A lone lysine sits on a strand at the binding site of this target, a DUF2203 domain-containing protein from Chloroflexota. Around it lie loops and helices rich in acidic side chains, interspersed with hydrophobic ones. The binder is a 65-residue miniprotein, changed one substitution at a time. Nothing here was measured: every structure and outcome is a computer prediction.

The target sequence: MAKIFFTLEEAQGYINWLEEEFGAIQSLQNKINELDEKIQKVESGISLNGGGPISEQISNYSNERDDIFRLVEEKIDSIHQRGILVKSIEHALVDFPSILENKEIYLCWHGGEDEILYWHEVDVGFSGRRPL

The starting binder: MKITLRLSEDNAKQFERKRKEDPDFDYFLGDKVKIRRDGNEVILEGEDEDVLRAKRNLMIFLRLR

Modelled complex:
Amino acid sequence: MAKIFFTLEEAQGYINWLEEEFGAIQSLQNKINELDEKIQKVESGISLNGGGPISEQISNYSNERDDIFRLVEEKIDSIHQRGILVKSIEHALVDFPSILENKEIYLCWHGGEDEILYWHEVDVGFSGRRPL
Amino acid sequence: MKITLRLSEDNAKQFERKRKEDPDFDYFLGDKVKIRRDGNEVILEGEDEDVLRAKRNLMIFLRLR
Repeated sequence: MAKIFFTLEEAQGYINWLEEEFGAIQSLQNKINELDEKIQKVESGISLNGGGPISEQISNYSNERDDIFRLVEEKIDSIHQRGILVKSIEHALVDFPSILENKEIYLCWHGGEDEILYWHEVDVGFSGRRPL
Repeated sequence: MKITLRLSEDNAKQFERKRKEDPDFDYFLGDKVKIRRDGNEVILEGEDEDVLRAKRNLMIFLRLR
């Protein structure tokens, strides 16, 4: 499939949407953490909300966690389908493929940054990003 | 915490290829986790919270649940 290249202006237009998507992903991951804690408590013999057998409680929590995993995957896929590369979920770090002086580079954005201010070469990665 | 994830041969090849091709792949899994591969096993080591997060990120990448 042909690679999508962004101008700085085009990439900048995605920042608000990316903030929203990563905010939702973080909320979903917090729910995964809560479900993992509930599973651990049931497995250690600390019953939550009582009622069902231990195996049923774990199954119900696990099914809910798997559903949330699917939602996170769908959001990551949506970002990738637009040609944007997710480089860290918890830091909301993405790269936008772009062209600088006839060479492919990545425009680099980190959650919390108001605009795209950095870039790096494709083989360098986030740690070597430079100001535009 | 230290955990070992046994991957299928296909998933281990996918992990190896991505790790070789993407200088940010270890960062994607977690910047506070030591990540090693031994054949079809991936070993994650670090603080409990960081290791569990890296496991989830790897499962997302490989589409495991």

## Position 53: arginine to phenylalanine

Binder R53, on helix 3, rests against target E90. Is R53->F harmful or helpful? Very harmful, the prediction suggests. The variant has no reliable placement on the target. A hydrophobic ring is probably a poor neighbour for this polar, acidic spot, and the starting design remains the current lead.

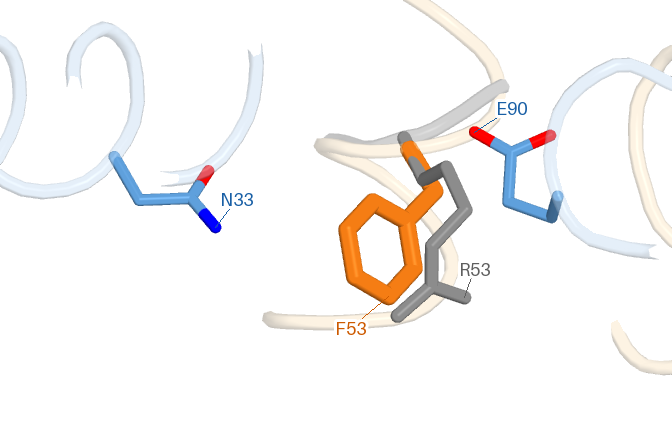
R53->F near target N33 and E90, with the old side chain in gray, the new one in orange and target residues in blue. Only one of the repeated predictions is pictured each time, with dashes for its possible hydrogen bonds; the text goes by what most predictions agree on, which may be fewer bonds.

## Position 24: aspartate to glutamate

Binder D24, on helix 2, lies against target K87, G125 and F126, close to the like-charged D95. It forms a salt bridge with K87 and a hydrogen bond to the F126 backbone. Does D24->E make a better, worse or equivalent binder? A far worse one, as modelled.

E24 still bonds to the F126 backbone and reaches target S127, but both it and binder D22 lose their bridges to K87. The extra carbon seems to carry the charge out of position.

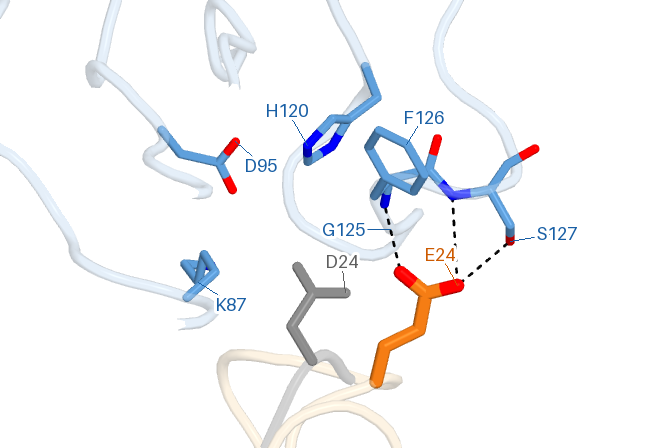
D24->E with target K87, D95, H120, G125, F126 and S127.

## Position 31: aspartate to histidine

Binder D31 sits in a loop near target E90, another negative charge. What does D31->H do to complex formation? It is predicted to be strongly disfavoured, and no dependable pose emerges. Removing a like-charge pairing is evidently not enough, perhaps because the bulkier ring fits badly.

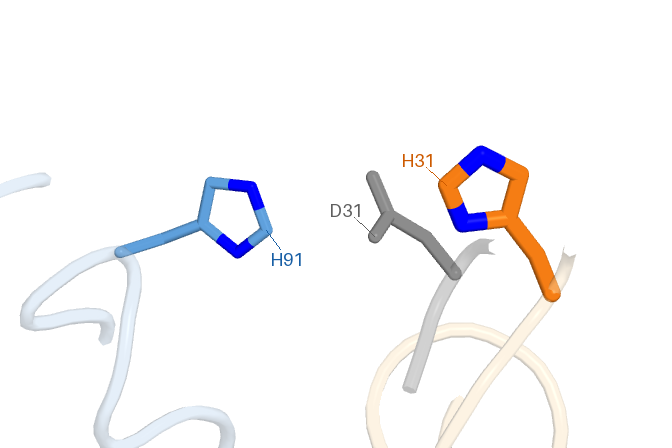
D31->H beside target H91.

## Position 53: arginine to glutamine

Binder R53 still leans on target E90. Suppose we claim that R53->Q binds better than the current lead: agree or disagree? Agree, it is predicted to bind better.

Q53 trades E90 for a hydrogen bond to target Q29, and binder I60 comes to rest on target I89. A shorter polar side chain may let helix 3 settle while offering a bond that phenylalanine cannot. This design becomes the current lead.

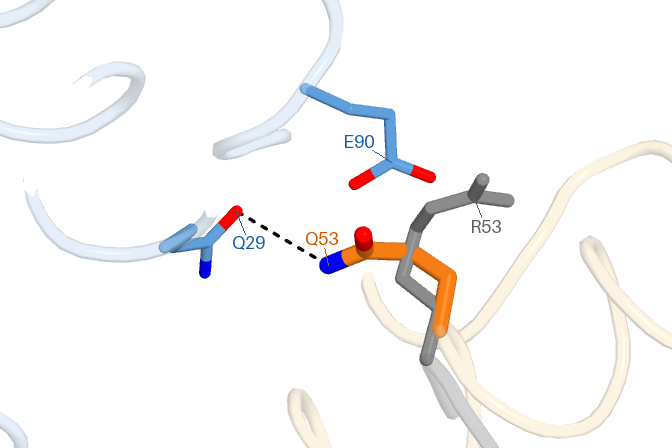
R53->Q with target Q29 and E90.

## Position 22: aspartate to serine

Binder D22, in a loop, forms a salt bridge with target K87. With D22->S, would the complex be more or less stable? Much less stable, by prediction.

S22 makes no lasting contact, and binder D24 also lets go of K87, while binder F28 shifts onto target S88, L93 and F126. The two aspartates appear to hold the lysine as a pair.

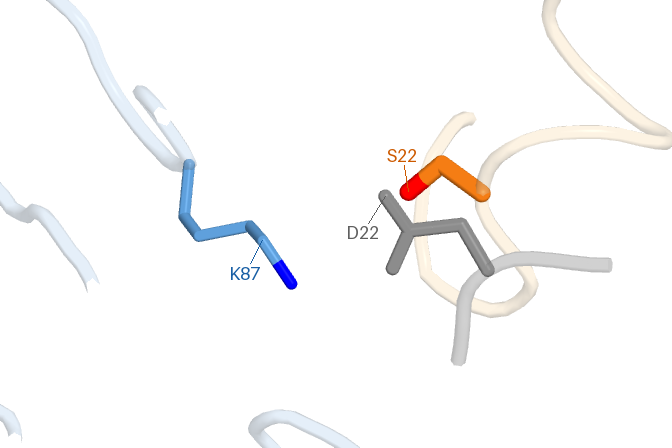
D22->S beside target K87.

## Position 63: arginine to glycine

Binder R63, on helix 3, makes salt bridges with target E73 and D77. How would you sum up the effect of R63->G? Sharply reduced binding is expected.

Glycine touches nothing steadily, and the distant link between binder D24 and target K87 breaks too. Losing the charge probably unmoors this end of the helix, and glycine also tends to destabilise helices.

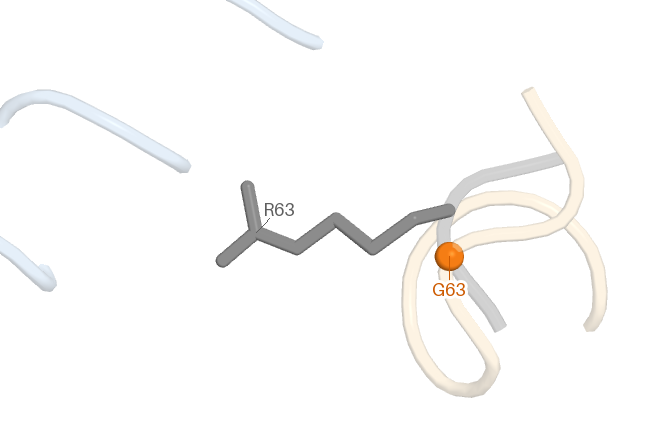
R63->G, with the old binder laid onto the new pose and no target residue near enough to draw.

## Position 22: aspartate to tyrosine

Binder D22 pairs with target K87. Does D22->Y help or harm? It is predicted to do serious harm, leaving no trustworthy binding pose. An aromatic ring can sit against a lysine, but here it apparently cannot stand in for a negative charge.

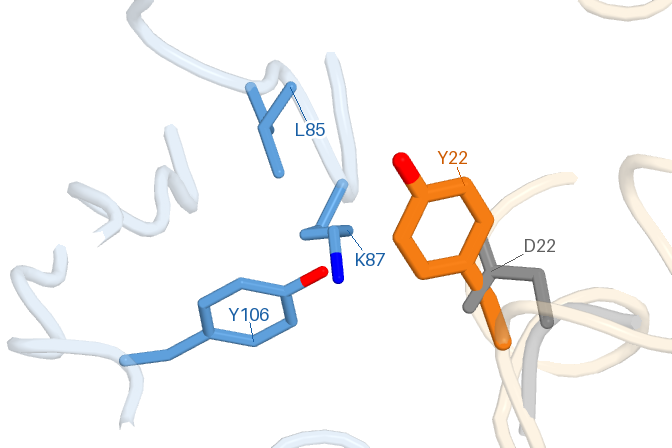
D22->Y with target L85, K87 and Y106.

## Position 22: aspartate to valine

D22->V replaces the same partner of target K87 with a small hydrophobic residue. Better, worse or equivalent? Far worse, computationally.

V22 finds no stable contact, and binder D24 again loses K87. Serine, tyrosine and valine differ widely in size and polarity, so the missing charge is the likeliest common cause.

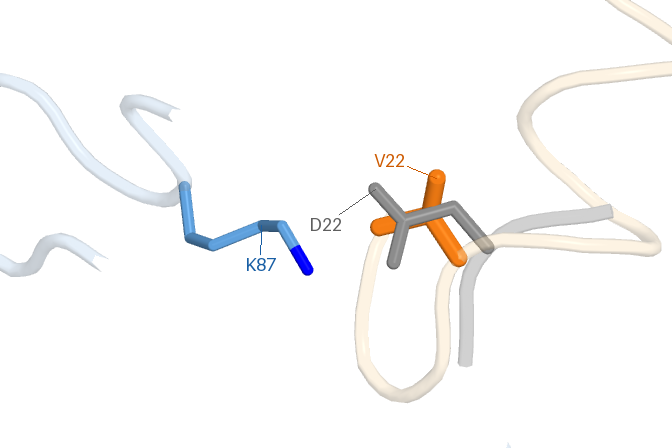
D22->V beside target K87.

## Position 57: asparagine to arginine

Binder N57, on helix 3, hydrogen-bonds to target E90. How should N57->R affect complex formation? The prediction disfavours it heavily, and the binder has no convincing position. Arginine could pair with glutamate in principle, but it may be too long for a gap that asparagine already spans.

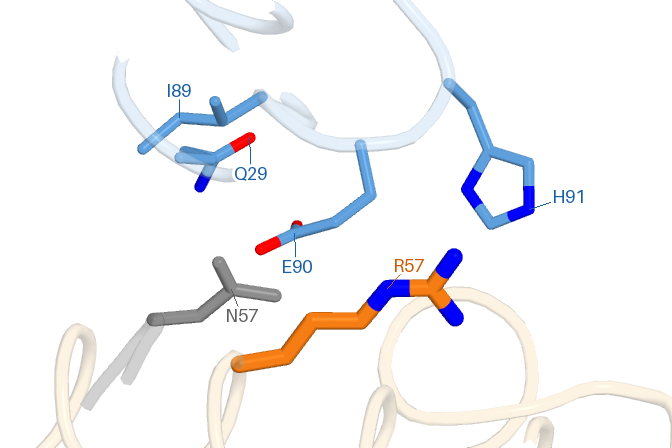
N57->R with target Q29, I89, E90 and H91.

## Position 24: aspartate to leucine

Binder D24 engages target K87 and the F126 backbone, with target D95 close by. Would you agree that D24->L improves on the current lead? Disagree: its predicted binding is far worse, with no reliable pose.

Leucine is similar in size to aspartate, but its side chain makes neither salt bridges nor hydrogen bonds. Together with the glutamate result, this suggests that both charge and reach matter.

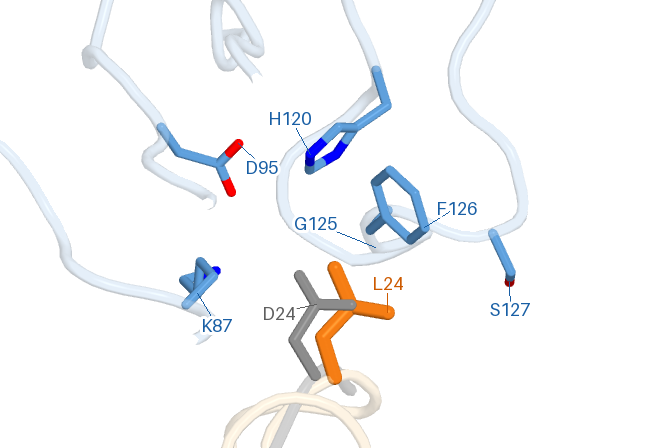
D24->L laid onto the earlier design's pose, with target K87, D95, H120, G125, F126 and S127.

## Position 31: aspartate to glutamate

In the current lead, binder D31 is still near target E90, and it also touches and hydrogen-bonds to target H91. Is the complex more or less stable with D31->E? The modelled complex is much less stable.

E31 has no persistent partner, binder P23 slips off target D123 and G125, and binder D24 comes away from K87. Since histidine also fares badly, the position seems to suit a short side chain that can bond to H91.

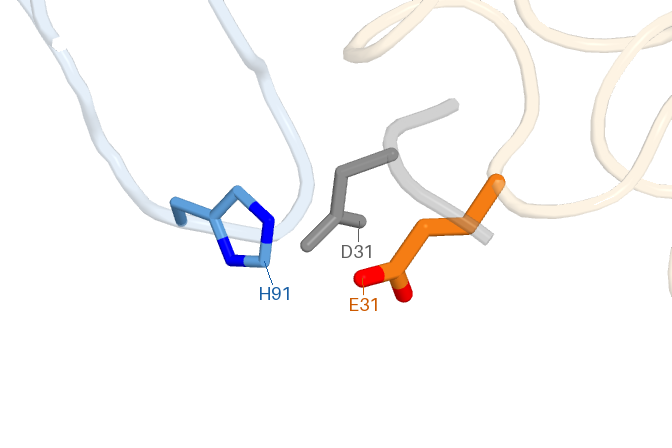
D31->E beside target H91.

## Position 52: leucine to lysine

Binder L52, on helix 3, has no regular contact with the target. What is the consequence of L52->K? Enhanced binding, according to the prediction.

K52 only grazes target D36 and Q40, and binder R65 loses its contact with target D66. The gain may come from placing a positive charge near an acidic helix, though no firm salt bridge appears. This design is now the current lead.

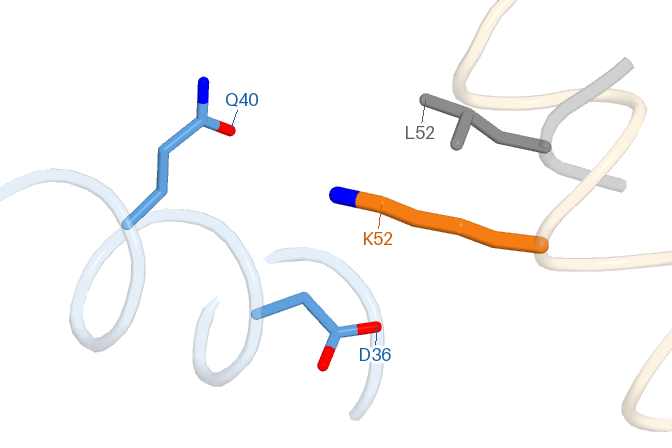
L52->K near target D36 and Q40.

## Position 11: asparagine to lysine

Binder N11, on helix 1, makes no sustained contact with the target. Is N11->K helpful or harmful? Very harmful, as computed.

K11 has no target partner either, yet binder P23 leaves target V124 and G125, and binder D24 no longer rests on K87. Local contacts do not explain this, but added positive charge is clearly no general recipe.

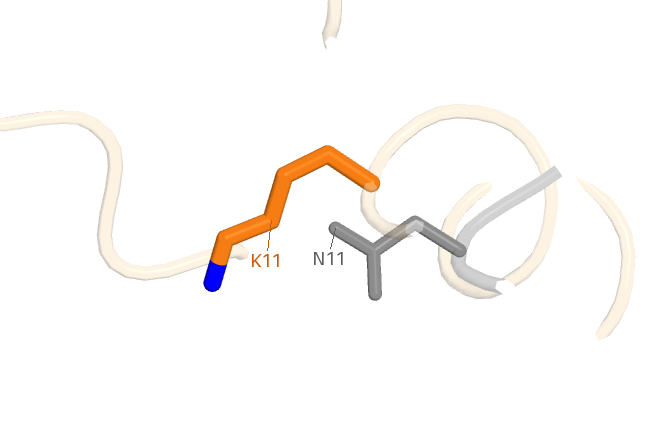
N11->K, with no target residue near enough to draw.

## Position 49: glutamate to serine

Binder E49, on helix 3, just brushes target N33. Is E49->S a better binder, a worse one or an equal? It is predicted to be far worse.

S49 has no steady contact, and the bridge from binder D24 to target K87 disappears. So faint an original contact hardly accounts for that; serine's weaker preference for helices may contribute.

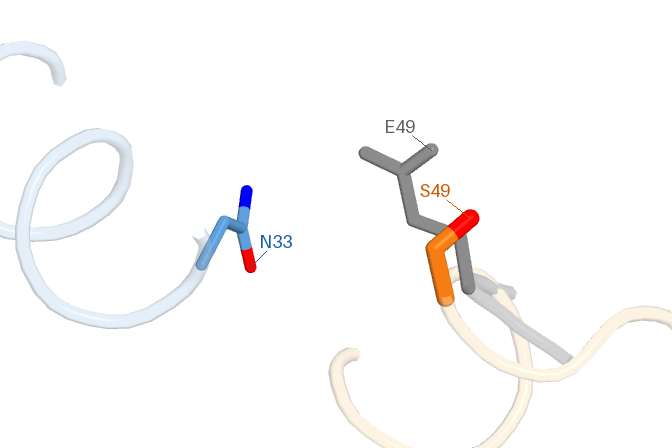
E49->S near target N33.

## Position 5: leucine to valine

Binder L5, on strand 1, does not engage the target. Will L5->V favour or disfavour complex formation? It is predicted to favour it.

V5 does not engage the target either, so the contacts offer no explanation. Valine suits strands and might steady the binder's own fold. The substitution is carried into the current lead.

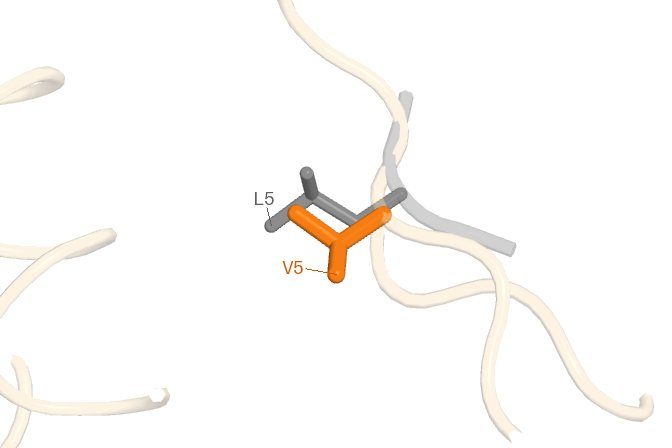
L5->V, with no target residue near enough to draw.

## Position 28: phenylalanine to isoleucine

Binder F28, on helix 2, lies across target V86, K87 and I89, and its backbone hydrogen-bonds to that of K87. The claim is that F28->I binds better: do you agree? Disagree, as the modelled binding is far worse.

I28 keeps only K87 and loses the backbone bond. Binder I60 and F61 pick up target V72 and I89, respectively, but binder P23 leaves the D123–G125 loop. The smaller, branched side chain probably cannot cover the same surface.

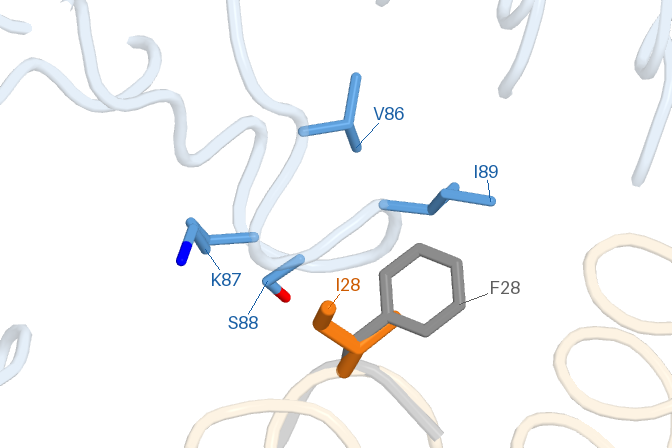
F28->I with target V86, K87, S88 and I89.

## What this target wants

The best design carries L5->V/L52->K/R53->Q. It is predicted to bind far better than the start, with a confidently modelled interface.

Its sequence: MKITVRLSEDNAKQFERKRKEDPDFDYFLGDKVKIRRDGNEVILEGEDEDVKQAKRNLMIFLRLR

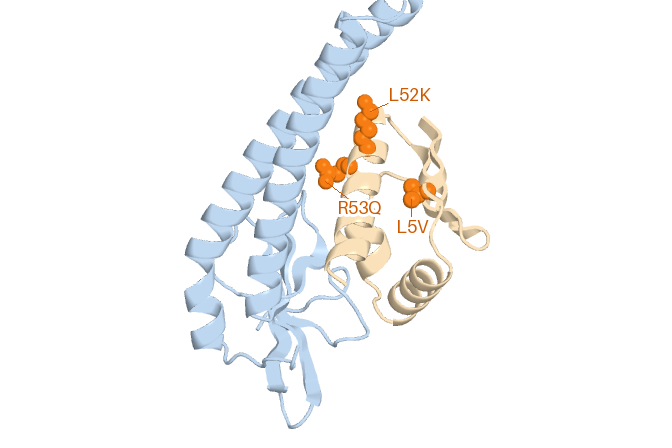
The final complex, with the target in pale blue, the binder in pale orange and side chains that differ from the start as orange spheres.

The predictions favour a pair of aspartates, binder D22 and D24, around target K87, a link that breaks in many of the poorer designs. Nearby, they favour an aromatic ring at binder position 28 over target V86 and I89, and a short aspartate at 31 for target H91. Binder P23 and Y27, never varied, cover the adjoining surface.

On the binder's helix 3, they favour modest polar side chains, with Q53 bonding to target Q29 and N57 to target E90. Positive charge suits the acidic helices: binder R63 pairs with target E73, and K52 helps near target D36. Also present but untested are binder R56, bridging to D36, and M59, I60 and L64, which lie over the hydrophobic patch of target F69 and I76.

The changes to avoid, by these predictions, are neutralising D22 or D24, lengthening D24 or D31, putting a ring at 53 or an arginine at 57, and trimming F28 or R63. Binder positions with little or no contact matter too: valine is favoured at 5, while N11 and E49 fare better than the replacements tried.